# Side-chain substitutions in a minibinder against cyclic pyranopterin monophosphate synthase

The target is cyclic pyranopterin monophosphate synthase from a Clostridia bacterium.

Target sequence: MSSLTHFDETGRARMVNVGGKHDTQRVAVAEGEILMKPETIQLIKSGEIAKGDVLAVAQVAGIMAAKETNRLIPMCHPLLLEGVKMSFEIEEVNNRVIARAEISLTGKTGVEMEAMTGVSIALLTIYDMCKAVDKEMTITGIKLTKKTGGKSGTFIRGGDK

Starting binder sequence: SNEEIERRLRRVFRRAREWSGEDDEELFEPLYRIERRWRRRRGDIAAGERTVAALDAIYDILS

Predicted structure:
């Protein structure tokens, strides 16, 4: 049994360490939120932000960031992600937009940093697109909510209650 | 113009295919959403300007 470094078809180095690990389906889910004024929420819902469809642009940005996490987070190596899902919930009662990233691959490495990075950049994109009309938005609560497929099993935030 | 927005739609979809391949439905879904919203509001100049802004931002991200 040996550890090899290979380049994939895109030229990225990948670690082919097949020691005691088998490829498994690995999923990570992260969430975060951006708090904003009620007026800003209404503009997002109506599609009246001058820079366009805020959530569509943020979705693309978040997907891109998740796939490029190795370029941003120094201890992350390149991964070929299989699923990168970004979704948003506008929660008018609490004046916030909730971003969720669900990342999956089949492999030996977890994808929690990719999920966290996707959420982070999606929320920053929302901030950037809305900052002309809301100067006091707060990004908070970025966290891992679920992780599956690792040696230690499934993690679900708050699942031991 | 409608022609200008159609051209931007074509180039953004092309760039998305080049960036991630043809079967990345999660990347294409927001592009389809922008297209549907614009088509429902054809003739609305402000909606057109917002559509241009979003498409240009996405094109730049994917470049």
């Amino acid at each position: 049994m040996s550890s090899l470094t290979h380049f994939d078809e895109t030229g990225r180095a990948r670690m082919v360490n097949v020691g005691g690990k088998h490829d498994t389906q690995r999923v990570a889910v992260a969430e975060g939120e951006i708090l904003m004024k009620p007026e800003t929420i209404q503009l997002i819902k109506s599609g009246e932000i001058a820079k366009g469809d805020v959530l569509a642009v943020a979705q693309v940005a978040g997907i891109m960031a998740a796939k490029e996490t190795n370029r941003l987070i120094p201890m992350c190596h390149p991964l070929l992600l299989e699923g990168v899902k970004m979704s948003f919930e506008i929660e008018e009662v609490n004046n916030r937009v909730i971003a969720r990233a669900e990342i999956s691959l089949t492999g030996k490495t977890g994808v929690e940093m990719e999920a966290m990075t996707g959420v982070s950049i999606a929320l920053l994109t929302i901030y950037d697109m809305c900052k002309a009309v809301d100067k006091e938005m707060t990004i908070t609560g970025i966290k891992l909510t679920k992780k599956t497929g690792g040696k230690s099993g499934t993690f679900i935030r708050g699942g031991d209650k | 113009s409608n022609e200008e927005i159609e051209r931007r739609l074509r180039r953004v979809f092309r760039r998305a295919r080049e960036w991630s391949g043809e079967d990345d439905e999660e990347l294409f879904e927001p592009l389809y959403r922008i297209e549907r919203r614009w088509r429902r509001r054809r003739g609305d100049i402000a909606a057109g300007e917002r559509t241009v802004a979003a498409l240009d931002a996405i094109y730049d991200i994917l470049s």

All structures and binding effects described here are computed predictions, and none has been measured.

## Round 1: L27I

Leu27, in the binder's second helix, rests against the target's Val60. Replacing it with isoleucine leaves predicted binding essentially unchanged, so the starting design remains the parent. Ile27 keeps Val60 and also reaches the target's Ile63, while the binder's Glu26 loses its contact with Val84. The two isomers seem to serve this hydrophobic patch about equally well.

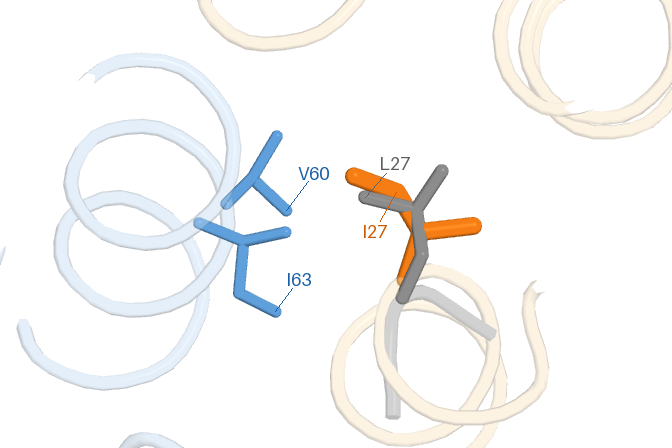
L27I beside the target's Val60 and Ile63, with the old side chain in gray, the new one in orange and target residues in blue. Dashes in these pictures mark polar contacts in a single prediction; the text goes by what most predictions agree on, which may be fewer bonds.

## Round 2: A54W

Ala54, in the binder's third helix, only grazes the target's Lys51–Asp53 loop segment and Val57. Tryptophan here is predicted to destabilize the complex severely and is discarded. The indole lies against the target's Asp53 and Val57, but the hydrogen bond from the binder's Glu29 to the target's Gln59 disappears. The ring is probably too large for the space and disturbs how the neighboring helix sits.

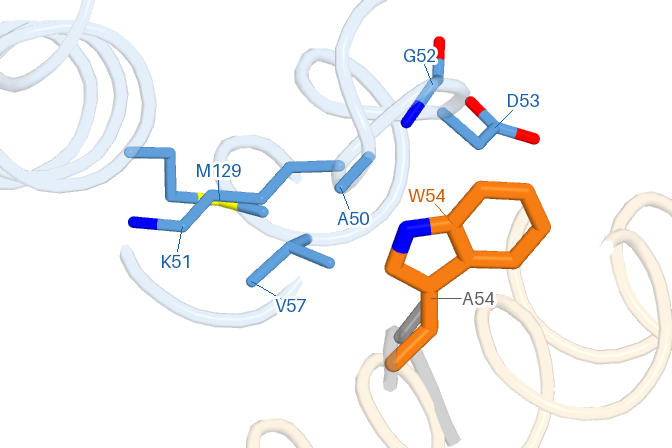
A54W with the target's Ala50, Lys51, Gly52, Asp53, Val57 and Met129.

## Round 3: P30T

The substitution P30T alters a proline in the second helix that nestles among the target's Ala56, Gln59 and Val60. The variant is a much poorer predicted binder, and proline stays.

Thr30 keeps these neighbors and adds a hydrogen bond to Gln59, but the binder shifts on the target. Its Arg37 gains packing against the target's Asp53, and its Asp44 and Ala47 meet Ile49. Meanwhile, Glu29 loses its bond to Gln59, and the binder's Ile58 and Ile61 part from the target's Val57 and Ala61, respectively. Proline's compact ring, or its effect on helix shape, may be what keeps that hydrophobic packing in register.

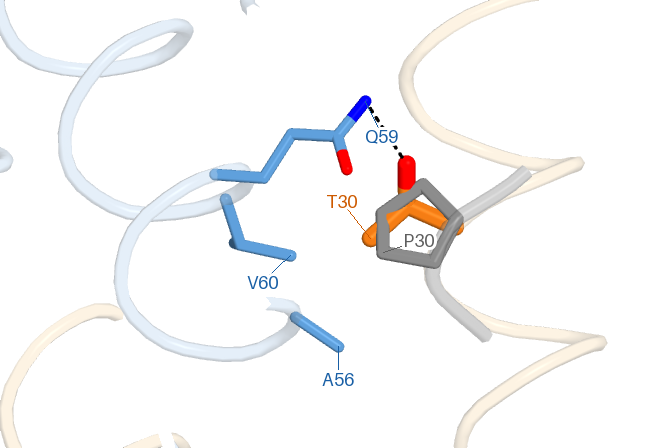
P30T among the target's Ala56, Gln59 and Val60.

## Round 4: I61L

Near the end of the third helix, the binder's Ile61 contacts the target's Ala61 and Met64. A leucine in its place is predicted to stabilize the complex, and the variant becomes the parent. Leu61 retains both contacts and extends to Val60. Branching one carbon farther from the backbone probably lets it cover the nonpolar face of the target helix more fully, and leucine also favors helical structure more than isoleucine does.

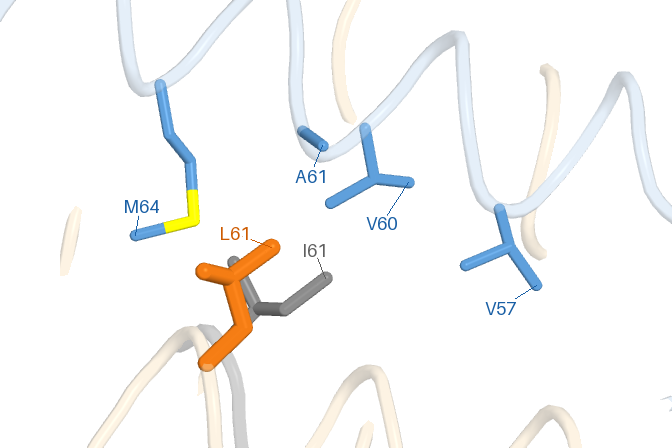
I61L facing the target's Val57, Val60, Ala61 and Met64.

## Round 5: R41M and L61F

This round pairs R41M, at a second-helix arginine that brushes the target's Ser46 and Gly47, with L61F, at the leucine covering Val60, Ala61 and Met64. Together they yield a poorer predicted binder, and neither is kept. Met41 has no lasting contact with the target, and Phe61 holds Ala61 and Met64 but loses Val60. A flat ring may fit this surface less well than leucine, although the loss of the arginine could also be responsible.

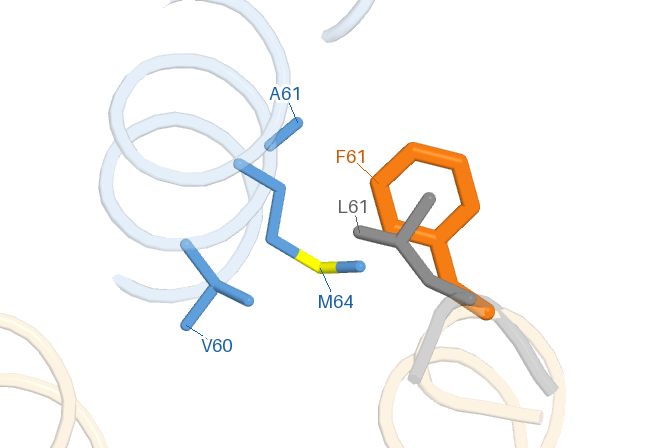
L61F with the target's Val60, Ala61 and Met64.

## Round 6: D24K

Asp24, in the loop between the binder's first two helices, forms a salt bridge with the target's Lys67. Reversing its charge with lysine is predicted to destabilize the complex greatly, so the parent is unchanged. Lys24 finds no steady partner, and the binder's Glu26 loses its contact with the target's Lys85. The likely cause is that an attractive ion pair gives way to a positive charge near a lysine-bearing surface.

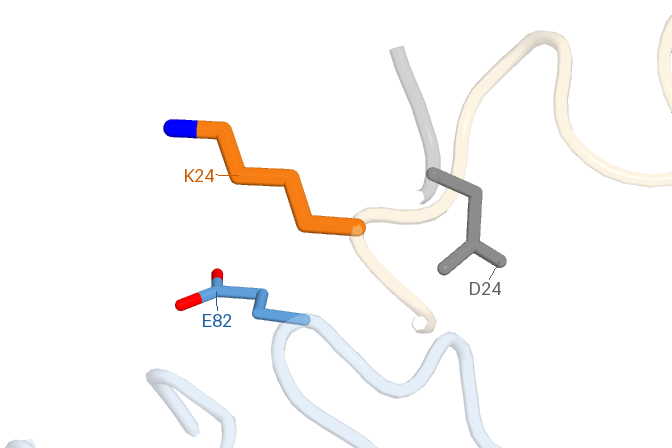
D24K near the target's Glu82, with the old binder laid onto the new pose.

## Round 7: R33Y and L61P

The binder's Arg33, in the second helix, lies against the target's Ala56 and hydrogen-bonds to Gln59, while its Leu61 covers Val60, Ala61 and Met64. Changing them to tyrosine and proline, respectively, gives a far poorer predicted binder, which is set aside.

Tyr33 contacts the target's Gly52 instead, Pro61 disengages, and the binder moves. Its Trp19 gains a hydrogen bond to the target's Glu68, and its Glu26 slides from Lys85 to Gly83 and the Val84 backbone. The hydrogen bonds from the binder's Glu29 to Gln59 and from its Arg50 to the Gly47 backbone both break. Proline could disrupt the end of the third helix, and tyrosine lacks arginine's charge and flexibility, but their effects cannot be separated here.

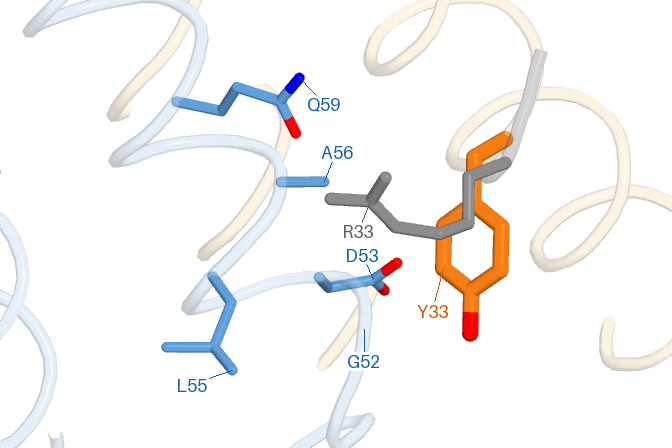
R33Y with the target's Gly52, Asp53, Leu55, Ala56 and Gln59.

## Round 8: A53G

In the third helix, the binder's Ala53 sets its methyl group against the target's Lys51. With glycine there, the predicted stability of the complex is about the same, and the parent keeps alanine. Gly53 only skims Lys51, which suggests that the methyl contact contributes little.

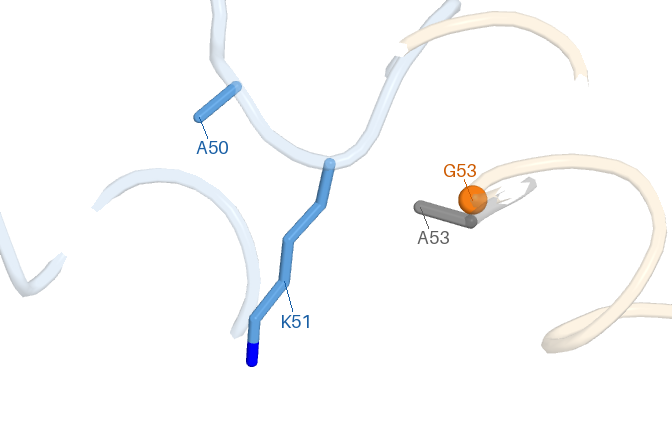
The binder's A53G beside the target's Ala50 and Lys51.

## Round 9: D24Y

The binder's Asp24, the salt-bridge partner of the target's Lys67, is now exchanged for tyrosine. The result is a poorer predicted binder and is not carried forward. Tyr24 lies across the target's Ile63, Lys67 and Val84, while the binder's Arg33 trades its hydrogen bond to Gln59 for a salt bridge with the target's Asp53. The new packing apparently does not repay the lost ion pair at Lys67, though a neutral ring costs less than the lysine of round 6.

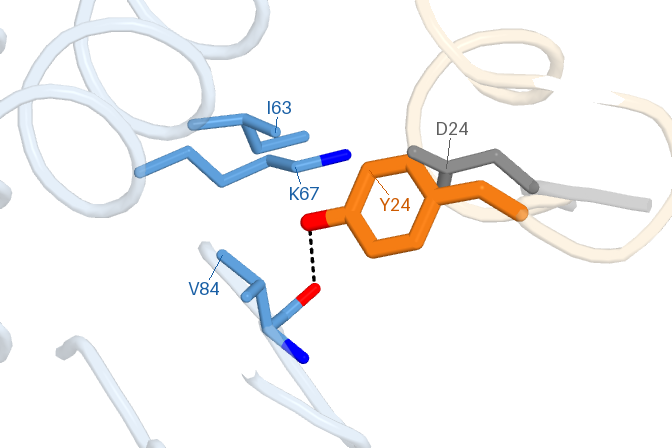
D24Y with the target's Ile63, Lys67 and Val84.

## Round 10: A54S

In the current parent, the binder's Ala54 sits against the target's Gly52. The substitution A54S is predicted to stabilize the complex and joins I61L in the new parent. Ser54 forms a hydrogen bond to the backbone of the target's Asp53. Set beside the tryptophan result, this suggests a tight site with room for a small hydroxyl that can satisfy an exposed polar group of the loop.

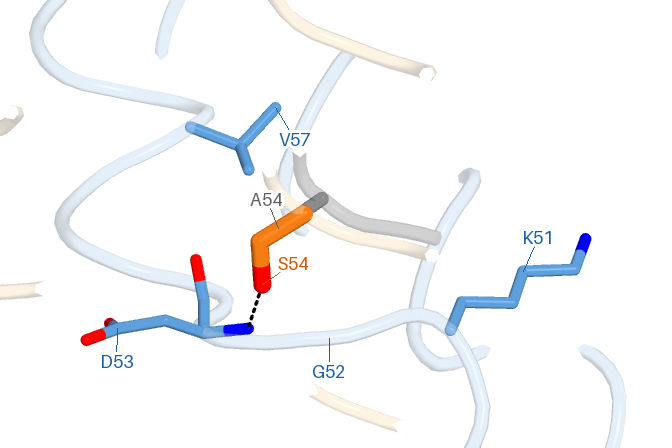
A54S beside the target's Lys51, Gly52, Asp53 and Val57.

## Round 11: Y32R

Tyr32, in the binder's second helix, makes no persistent contact with the target. An arginine here is neither a better nor a poorer predicted binder to any clear degree, and tyrosine is retained. Arg32 likewise stays clear of the target, which probably explains why such different chemistry is tolerated.

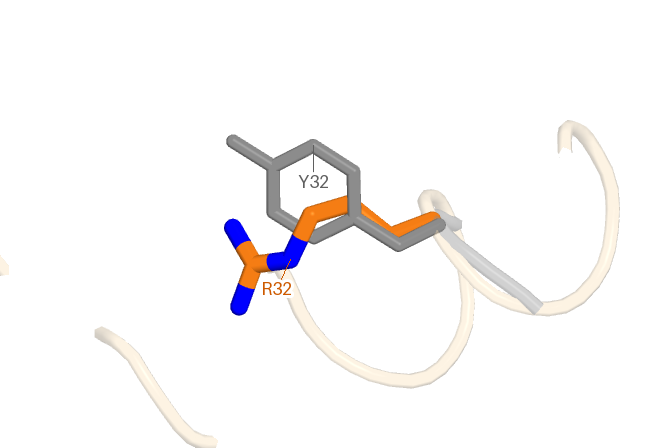
Y32R, with no target residue close enough to be drawn.

## Round 12: A53D

The substitution A53D places a carboxylate where the binder's Ala53 touches the target's Lys51. It is predicted to destabilize the complex sharply and is dropped. The variant has no reliable modelled pose, so its contacts cannot explain the result. Since glycine is tolerated, losing the alanine contact is an unlikely cause. Despite the nearby lysine, a short acidic side chain may be forced too close to the loop's backbone carbonyls.

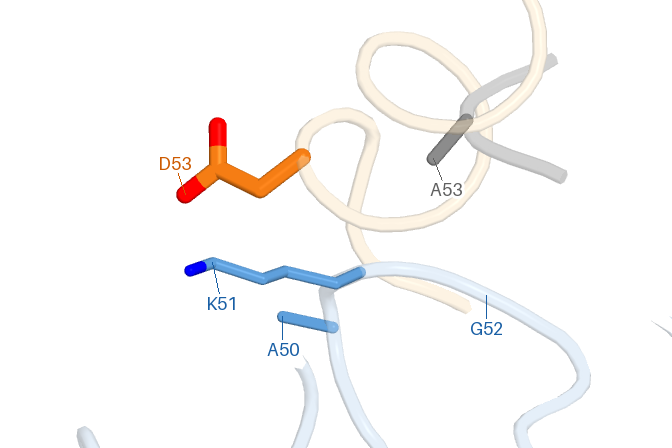
The binder's A53D near the target's Ala50, Lys51 and Gly52, with the variant laid onto the earlier design's pose.

## Round 13: P30D

Aspartate replaces the binder's Pro30, which is seated among the target's Ala56, Gln59 and Val60. This variant is a far poorer predicted binder, leaving the parent in place. Asp30 retains only Ala56. The binder's Ala57 gains a contact with the target's Val57, but Trp19 loses the target's Glu68, Arg33 loses Ala56, and Glu29 no longer bonds to Gln59. As with threonine, a polar side chain seems unable to reproduce proline's fit, and partly burying a charge probably adds a cost.

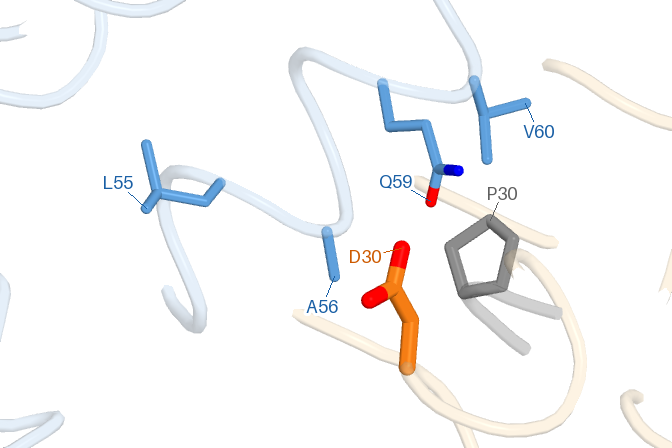
P30D with the target's Leu55, Ala56, Gln59 and Val60.

## Round 14: I34K

One helical turn beyond Pro30, the binder's Ile34 contacts the target's Asp53 and Ala56. Lysine at this position is predicted to destabilize the complex heavily, and isoleucine is kept. The variant cannot be placed on the target with confidence. Although lysine might in principle pair with Asp53, the position probably needs a hydrophobic side chain to cover Ala56 and support the binder's own helices.

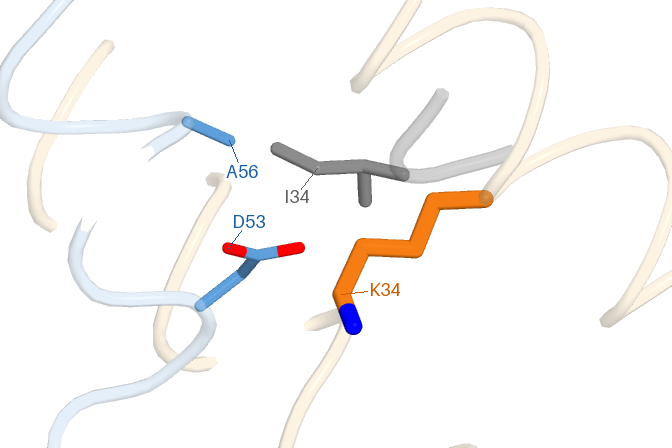
I34K beside the target's Asp53 and Ala56.

## Round 15: L31E

Leu31, in the binder's second helix, makes only marginal contact with the target's Val60. Converting it to glutamate produces a much poorer predicted binder, which is not adopted. Again, no dependable pose emerges. So light a contact hardly accounts for the loss, and it is more plausible that Leu31 belongs to the binder's hydrophobic core, where a charge would unsettle the binding face.

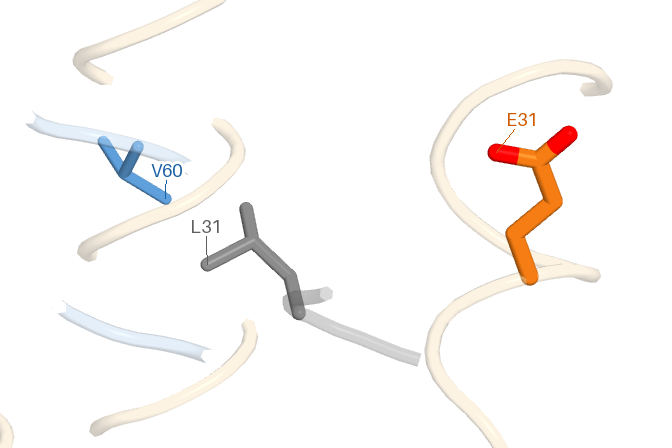
L31E near the target's Val60, with the variant laid onto the earlier design's pose.

## Round 16: Y59L and L62F

Both substitutions fall near the end of the binder's third helix, where Tyr59 has no steady target contact and Leu62 leans on the target's Met64. The pair is predicted to stabilize the complex, and both enter the parent. Leu59 remains away from the target, and Phe62 keeps the contact with Met64, so the partners alone do not explain the gain. An aromatic ring may pack well against the methionine sulfur, or Leu59 may steady the helix, but neither substitution is tested alone.

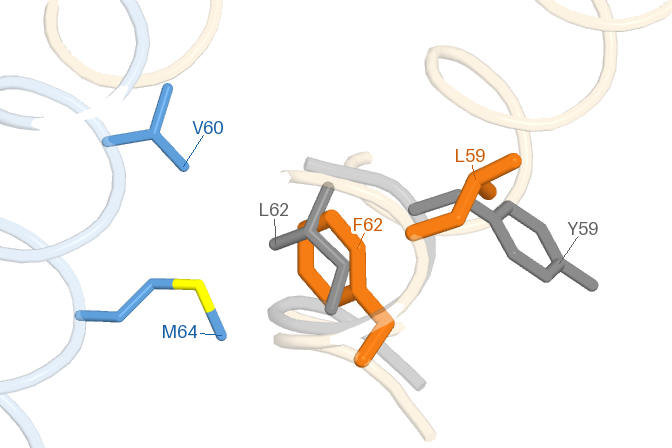
L62F and Y59L with the target's Val60 and Met64.

## Round 17: F62E

The binder's Phe62, in contact with the target's Met64, is changed to glutamate. The outcome is a poorer predicted binder, so phenylalanine stays. Glu62 has no steady target contact. The binder's Leu27 picks up Met64, but Leu61 loses it, and Trp19 loses the target's Lys67 and Glu68. A hydrophobic residue at position 62 thus appears to support the surrounding packing, although this does not show that phenylalanine outperforms leucine.

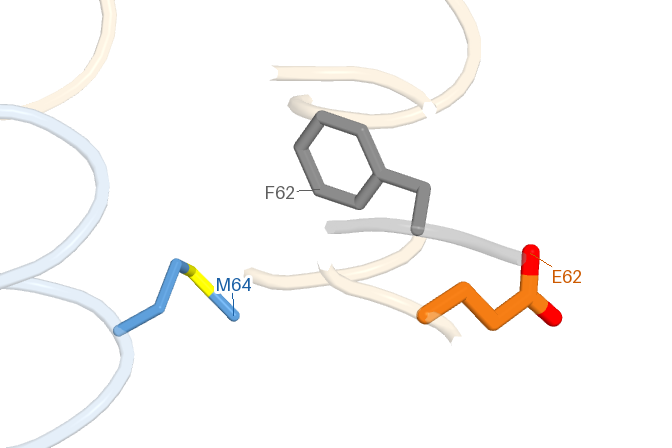
F62E beside the target's Met64.

## Round 18: A53R

Arginine is introduced in place of the binder's Ala53, which rests on the target's Lys51. Predicted binding is practically unaltered, and the parent stands. Arg53 keeps the Lys51 contact and adds a hydrogen bond to the backbone of the target's Ala50, without evident benefit. The tolerance of both glycine and arginine suggests that size matters little here, and that the trouble with aspartate lies in its short, negatively charged side chain.

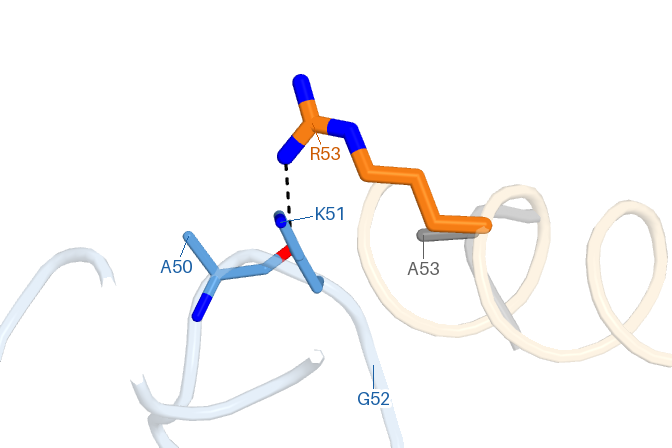
The binder's A53R with the target's Ala50, Lys51 and Gly52.

## The design with A54S, Y59L, I61L and L62F

The best design overall is the parent established in round 16. It is a far better predicted binder than the starting design, and its interface is modelled with confidence.

Final binder sequence: SNEEIERRLRRVFRRAREWSGEDDEELFEPLYRIERRWRRRRGDIAAGERTVASLDAILDLFS

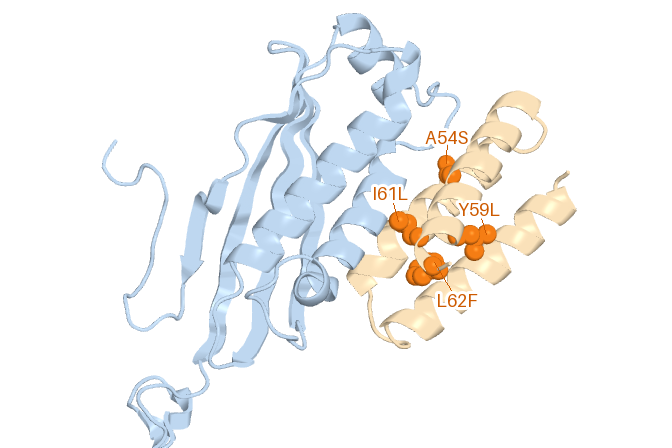
The final complex, with the target in pale blue, the binder in pale orange and the side chains that differ from the start as orange spheres.

## What the target wants from a binder

The predictions favor close nonpolar coverage of the target helix bearing Ala56, Val57, Val60, Ala61, Ile63 and Met64. On the binder, this means proline at 30, isoleucine at 34, leucine or isoleucine at 27, leucine at 61 and a hydrophobic residue such as phenylalanine at 62, with Leu31 probably supporting them. The binder's Trp19 and Ile58 complete this surface but are never varied.

Around that patch, the predictions favor an acidic residue at binder position 24 to pair with the target's Lys67, and a small hydroxyl at 54 to bond with the backbone of the target's Asp53. The best design also keeps hydrogen bonds from Glu29 and Arg33 to the target's Gln59, a salt bridge from Arg37 to the target's Asp53, and a hydrogen bond from Arg50 to the target's Gly47 backbone.

Predicted binding suffers from bulk at binder position 54, polar replacements for Pro30, loss of the acid at 24, and the charges tried at 31, 34 and 62. Position 32 accepts arginine, and position 53 accepts glycine or arginine but not aspartate. Added contacts do not guarantee a gain, and in these models they help when the existing packing and polar pairs survive.